# Side chains at the interface of a minibinder and 7,8-dihydroneopterin aldolase

A tryptophan, with its broad aromatic ring and its hydrogen-bonding NH group, is the most distinctive residue at this site on 7,8-dihydroneopterin aldolase from Pasteurellaceae. Facing it is a 67-residue minibinder. Every structure here is computed, and every binding outcome is inferred from those models rather than measured.

Target sequence: MTDKVFIHELTAFASIGAYEWEHTIKQRLVFNIEMAWDFSRTVADDDVQYCLNYAEVSQKILDFVENTPFKLVETVAYRVAELLQHEFGVKSLRIELHKPKAVAQSSSVGVIVER

Starting binder: GLIKPDDTPEERAVKRKDFKQYMPIYRKLADEGKEAEIEAFFEAIRGELSEKVAEDIIAEMPRALNQ

Folding the sequences together gives this model.
């Protein structure tokens, strides 16, 4: 399947990092997400009941990431992938998770998780 | 100092708020001699703020410690 729903630059303010002080501040994590979805039923009758609700997806990711402390960005990306698969039935996805300016000479560094 | 003549009102507000939040963290790390962790802390600040605001805050924290 080649059709996808995407969410571009979804920004969470997270408690993230291995150092104790990192959990006393909020740090930006930026998600670019592509989710495979079968559009055929949605478009046959222009029927919202068959669509992937990207607003609900976005809110669920933000609630999860912003209310759970993490040490590693790999863990965040893995857990968000699992959330999308289990709660939204997404079979195939790509998550690109960025930590802006984590290396001063870069715009961001991050991880890519595919399912 | 922290506040510069060319700061906008928004930049002054961010500088005052975030300096207040960050200075206790810096002081504790400096008191404990955690130099590598201080550099990671500065990078975290740079990740959250504009370059101008971040660098002004980062420059001021060592100065304020010595007062």
């Amino acid at each position: 399947m080649t059709d996808k729903v995407f969410i571009h630059e979804l920004t969470a303010f997270a408690s993230i990092g291995a150092y104790e002080w990192e959990h006393t501040i909020k740090q930006r994590l930026v998600f670019n997400i592509e989710m495979a979805w079968d559009f055929s039923r949605t478009v046959a009758d222009d029927d919202v009941q068959y669509c992937l609700n990207y607003a609900e997806v976005s809110q669920k990711i933000l609630d999860f990431v912003e209310n759970t402390p993490f040490k590693l960005v790999e863990t965040v990306a893995y857990r968000v992938a699992e959330l999308l698969q289990h709660e939204f039935g997404v079979k195939s996805l790509r998550i690109e998770l960025h930590k802006p300016k984590a290396v001063a000479q870069s715009s961001s560094v991050g991880v890519i998780v595919e399912r | 100092g922290l506040i510069k003549p060319d700061d906008t009102p928004e930049e002054r507000a961010v500088k005052r708020k975030d300096f207040k939040q960050y200075m206790p963290i810096y002081r504790k790390l400096a008191d404990e001699g955690k130099e590598a962790e201080i550099e990671a802390f500065f990078e975290a600040i740079r990740g959250e703020l504009s370059e101008k605001v971040a660098e002004d805050i980062i420059a001021e924290m060592p100065r304020a410690l010595n007062q």

The tryptophan, W21, lies in a helix of the target, while Y19 and I25 sit in loops and Q27 and R28 on a strand. Each step makes one mutation in the parent sequence, meaning the best binder so far.

## Step 1: E to W at position 37

E37, in the binder's second helix, rests against target Y19 and W21 and hydrogen-bonds to W21. Should we worry that tryptophan here might spoil binding?

Prediction: Yes, binding is expected to worsen. The variant cannot be placed reliably on the target. Tryptophan is bulky and lacks glutamate's acceptor oxygens, so it probably forfeits the hydrogen bond. E37 stays.

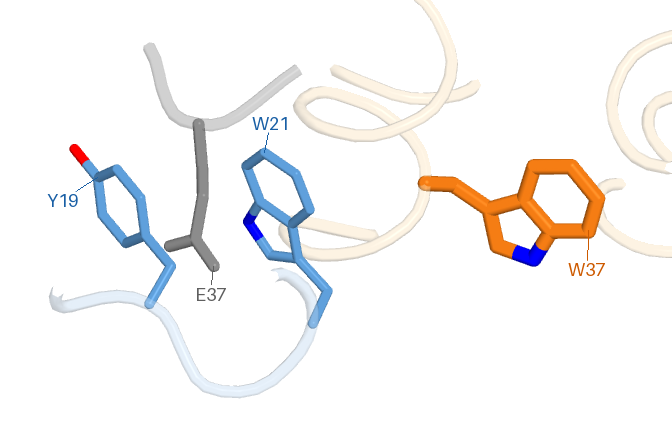
E to W at position 37, laid onto the parent's pose, with the old side chain gray, the new one orange and target Y19 and W21 blue. Here and below, any dashes link polar atoms that lie close in one sampled model; the description keeps to bonds found in a majority of the models.

## Step 2: F to L at position 41

Binder F41, also in the second helix, lies against target W21. Does replacing it with leucine damage binding?

Prediction: It doesn't; modelled binding improves. Leucine still meets W21, and its neighbours shift. Binder A40 gains contact with W21, A44 moves from W21 to target Q27, R46 reaches target K101, and E43 leaves target A104. A smaller hydrophobic side chain may let the helix settle more comfortably. L41 joins the parent sequence.

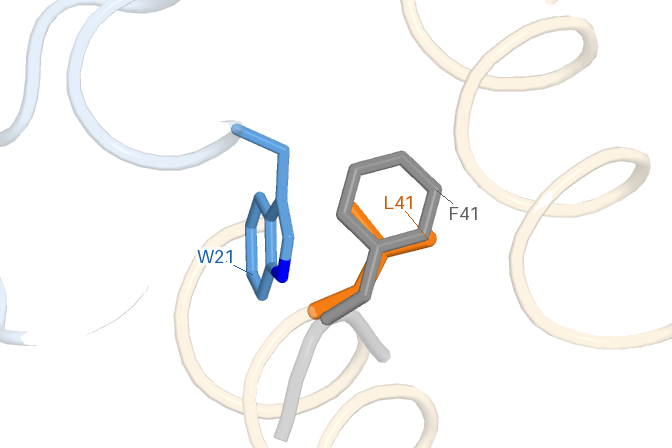
F to L at position 41, beside target W21.

## Step 3: G to L at position 47

G47, in the binder's second helix, hydrogen-bonds through its backbone to target R28. Is it true that leucine here would impair recognition?

Prediction: True, recognition is predicted to suffer badly. No dependable bound arrangement emerges. Glycine allows a very close approach, and adding a side chain likely pushes the backbone away from R28. G47 is kept.

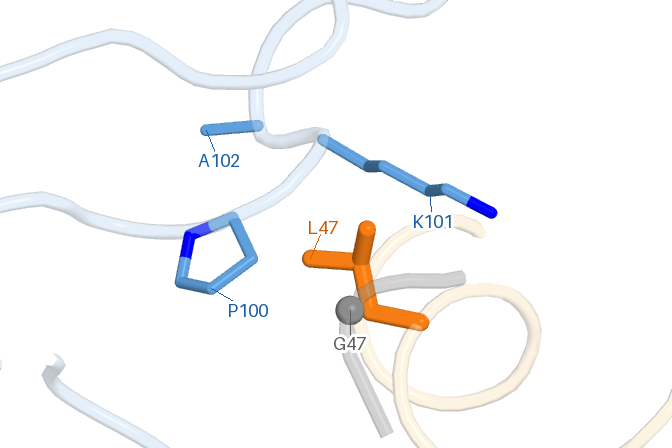
G to L at position 47, with target P100, K101 and A102.

## Step 4: A to M at position 40

Binder A40 sits in the second helix against target Y19 and W21. With methionine instead, would the binder hold on more firmly?

Prediction: No, less firmly in the model. Methionine touches both rings, but farther along, binder R46 loses target K101 and the backbone of binder E48 loses its hydrogen bond to target R28. The longer side chain may lever the helix out of position. A40 remains.

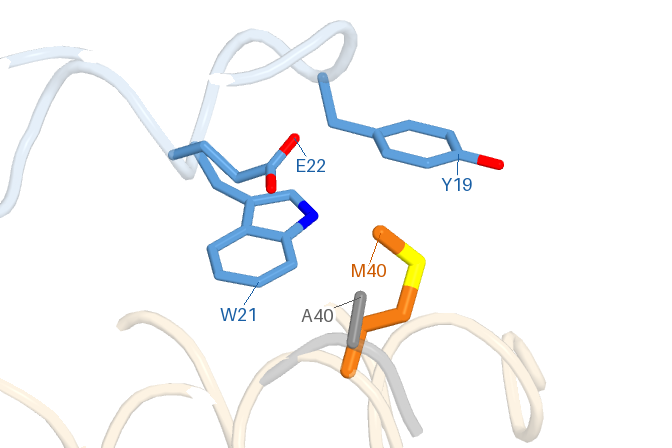
A to M at position 40, with target Y19, W21 and E22.

## Step 5: E to L at position 37

Binder E37 now leans on target Y19 and hydrogen-bonds to W21. Is there reason to fear that leucine would hurt binding?

Prediction: Yes, computed binding is far worse, and the binder's placement becomes uncertain. Leucine often suits aromatic neighbours, but its side chain cannot accept a hydrogen bond, which seems to matter more here. The parent sequence is unchanged.

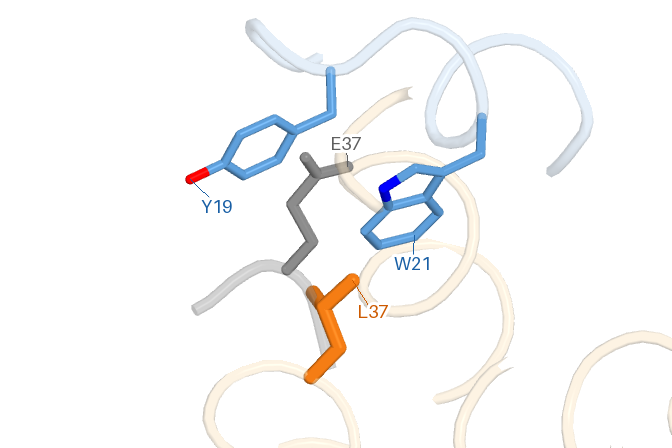
E to L at position 37, overlaid on the parent's pose near target Y19 and W21.

## Step 6: G to Y at position 47

Binder G47 meets target R28 through a backbone hydrogen bond. Does tyrosine at this position harm binding?

Prediction: It does; binding is expected to suffer. The model finds no convincing fit. Although an aromatic ring can stack on arginine, there is probably too little room for one here. The mutation is dropped.

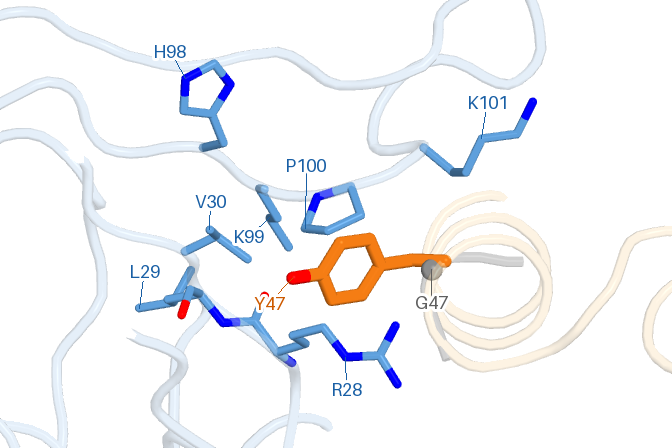
G to Y at position 47, laid onto the parent's pose among target residues including R28, H98, P100 and K101.

## Step 7: G to V at position 47

Valine is a more compact replacement for binder G47, whose backbone bonds to target R28. True or false: it would impair recognition?

Prediction: True, modelled recognition is impaired, and the bound position is again in doubt. Valine branches next to the backbone, so it may crowd the target too. The penalties do not simply follow size, since leucine fares worse than tyrosine. Glycine stays.

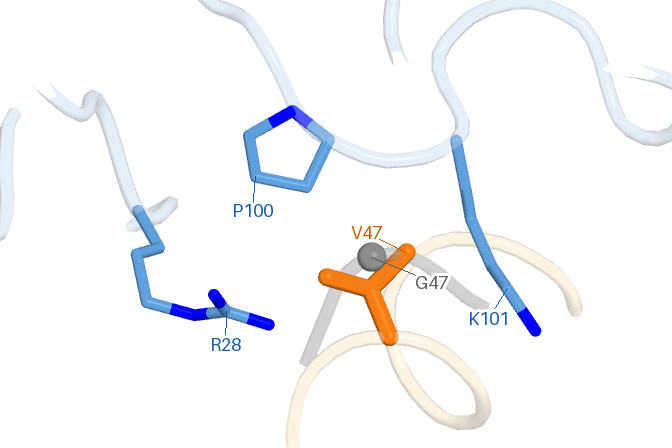
G to V at position 47, with target R28, P100 and K101.

## Step 8: L to A at position 29

L29 reaches from the binder's first helix to target W21. Would alanine there give a firmer hold?

Prediction: No, the expected hold is much weaker, with no trustworthy model of the complex. Alanine favors helices, but its methyl group probably cannot cover the tryptophan as leucine does. It might also leave a gap between the binder's own helices. L29 is retained.

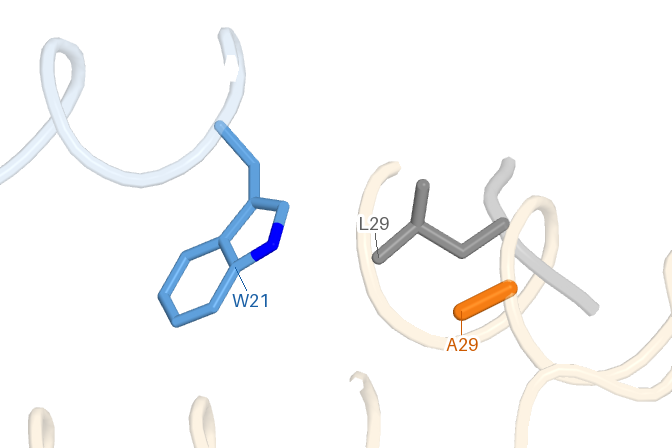
L to A at position 29, beside target W21.

## Step 9: E to D at position 48

E48, in the binder's second helix, lies against target Q27 and R28. It hydrogen-bonds to the backbone of R28, and its own backbone also bonds to that residue. Should shortening it to aspartate worry us?

Prediction: No, computed binding is about the same. Aspartate only grazes target K26 and R28, so the contacts do not explain why binding holds up. The parent sequence keeps E48.

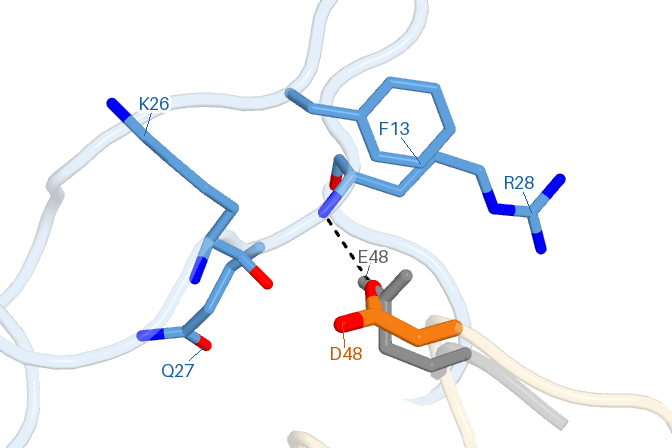
E to D at position 48, with target F13, K26, Q27 and R28.

## Step 10: L to Q at position 41

Binder L41 presses against target W21. Does glutamine, similar in size but polar, damage binding?

Prediction: It does; predicted binding falls sharply, and the variant has no well-defined seat on the target. Leucine and phenylalanine both offer the ring a nonpolar surface, whereas an amide would likely shed water without finding new hydrogen-bond partners. L41 stays.

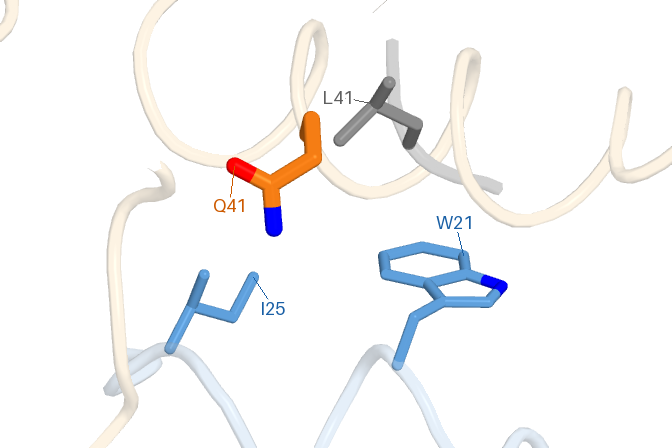
L to Q at position 41, superimposed on the parent's pose with target W21 and I25.

## Step 11: E to V at position 37

Binder E37 contacts target Y19 and hydrogen-bonds to W21. Is it fair to say that valine would impair recognition?

Prediction: Yes, a large loss is expected. The model cannot settle where the binder sits. Valine is short and offers no side-chain acceptor, so the lost bond to W21 is again a plausible cause. E37 is kept.

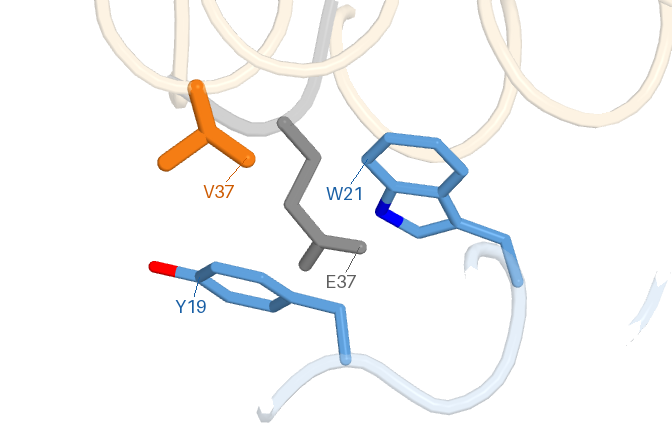
E to V at position 37, with target Y19 and W21.

## Step 12: E to N at position 48

Binder E48 touches target Q27 and R28, with hydrogen bonds to the latter. Had this position carried asparagine, would the binder grip more firmly?

Prediction: Yes, far more firmly in the model. Asparagine hydrogen-bonds to the backbone of both target K26 and R28. Its amide can donate as well as accept, which suits exposed backbone groups. That may explain its advantage over aspartate, which is similar in length but only accepts. N48 enters the parent sequence.

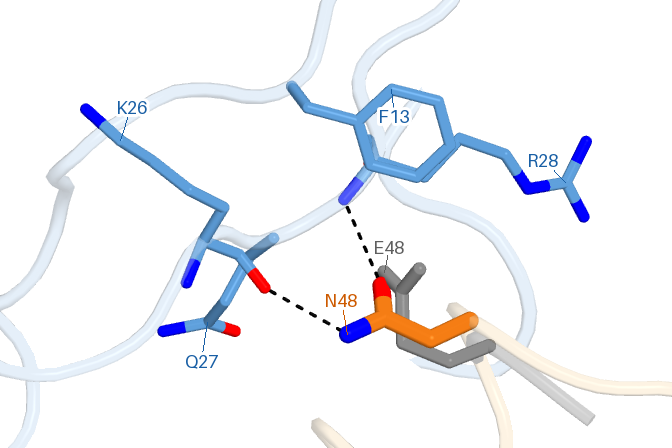
E to N at position 48, with target F13, K26, Q27 and R28.

## Step 13: E to N at position 43

E43, in the binder's second helix, just brushes target P100, K101 and A102. Should we be concerned about putting asparagine here?

Prediction: No, it is expected to enhance binding. Asparagine hydrogen-bonds to the backbone of target A102 and nestles against A104. A short, neutral amide seems to fit this loop better than a long, charged side chain. N43 is carried forward.

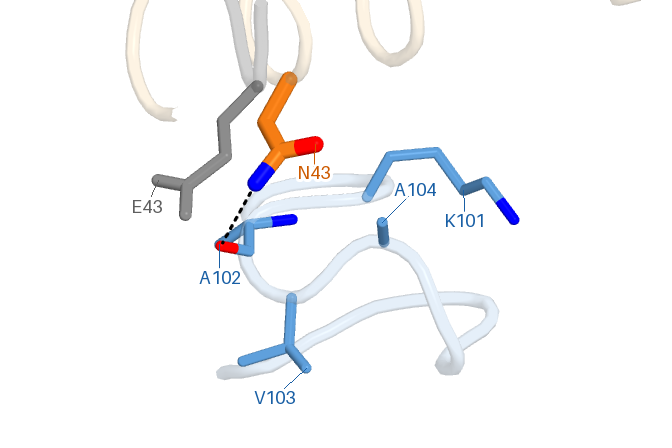
E to N at position 43, with target K101, A102, V103 and A104.

## Step 14: N to E at position 48

Binder N48 bonds to the target backbone at K26 and R28. With N43 now in place, does returning to glutamate harm binding?

Prediction: It does; computed binding weakens. Glutamate recovers its contacts with target Q27 and R28, including the hydrogen bonds, but the bond to K26 disappears. This supports the idea that the amide's donor matters. N48 stays.

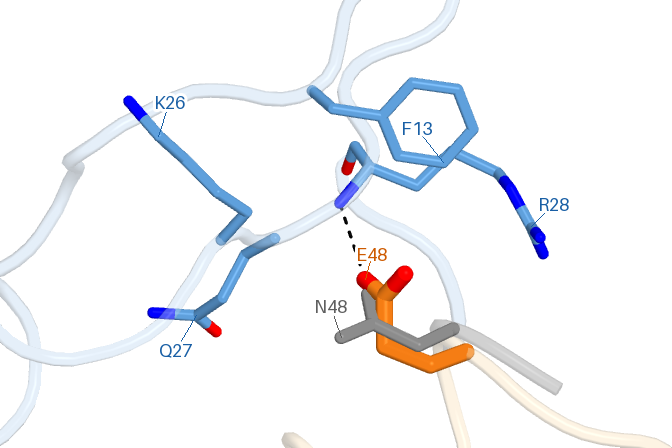
N to E at position 48, with target F13, K26, Q27 and R28.

## Step 15: Y to R at position 22

Y22, in the binder's first helix, rests on target I25. Is it true that arginine would impair recognition?

Prediction: True, modelled recognition declines. Arginine still touches target I25, and binder N48 even gains contact with target F13, so the contacts leave the result unexplained. Perhaps isoleucine is better partnered by a ring than by a flexible, charged chain. Y22 remains.

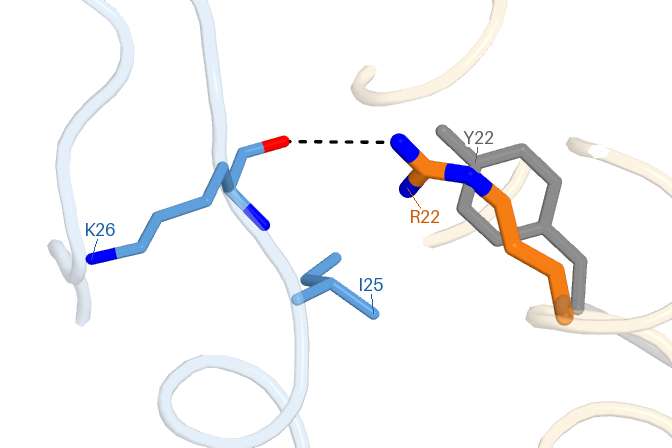
Y to R at position 22, with target I25 and K26.

## Step 16: N to L at position 48

Binder N48 links to the backbone of target K26 and R28. Would leucine hold the target more tightly?

Prediction: No, the predicted hold is looser. Leucine lies against target F13, and its backbone bonds to R28, but its side chain cannot make asparagine's hydrogen bonds. The hydrophobic contact apparently does not repay that loss. N48 is retained.

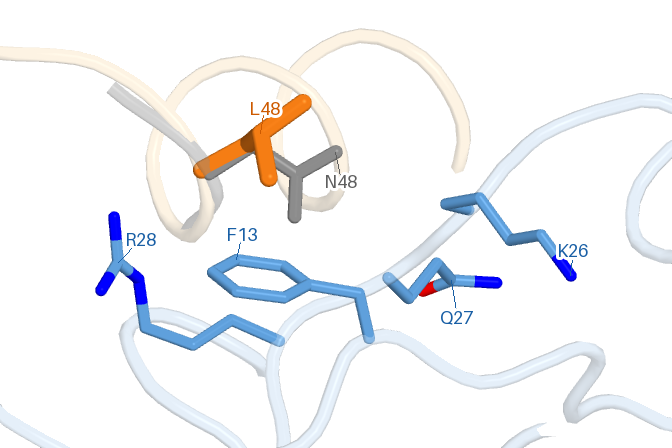
N to L at position 48, with target F13, K26, Q27 and R28.

## Step 17: E to L at position 37

In the parent sequence carrying N43 and N48, binder E37 touches target Y19 and W21 and hydrogen-bonds to W21. Is leucine a worry in this setting?

Prediction: Yes, binding is again predicted to be far worse, with no reliable placement. The hydrogen bonds gained elsewhere do not appear to make up for losing this one. E37 stays.

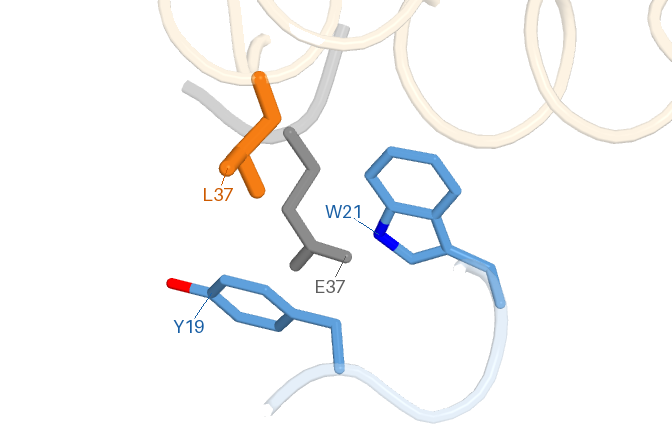
E to L at position 37, laid onto the parent's pose with target Y19 and W21.

## The best design

The best design carries F to L at position 41, E to N at position 43 and E to N at position 48. It is predicted to bind far better than the start, and its interface is modelled with confidence.

Final binder: GLIKPDDTPEERAVKRKDFKQYMPIYRKLADEGKEAEIEALFNAIRGNLSEKVAEDIIAEMPRALNQ

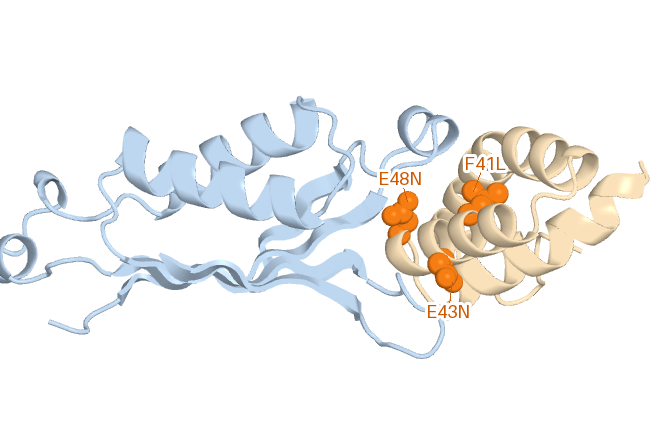
The whole final complex, with the target pale blue, the binder pale orange and the side chains that differ from the start as orange spheres.

## What this target wants from a binder

Around target W21, the predictions favor nonpolar packing plus a hydrogen-bond acceptor. Binder I25, L29, A40 and L41 supply the packing, and E37 supplies the acceptor. Size matters: leucine beats alanine at 29 and phenylalanine at 41, while alanine beats methionine at 40. Nearby, target I25 is better served by tyrosine than by arginine at binder position 22.

Along the target's exposed backbone, the predictions favor short amides, with binder N48 bonding to target K26 and R28 and binder N43 to target A102. Between these two, glycine at 47 appears to let the helix approach target R28 closely.

The models argue against adding bulk at binder positions 40 and 47, trimming 29, making 41 polar, or trading the hydrogen-bonding side chains at 37 and 48 for hydrophobic ones.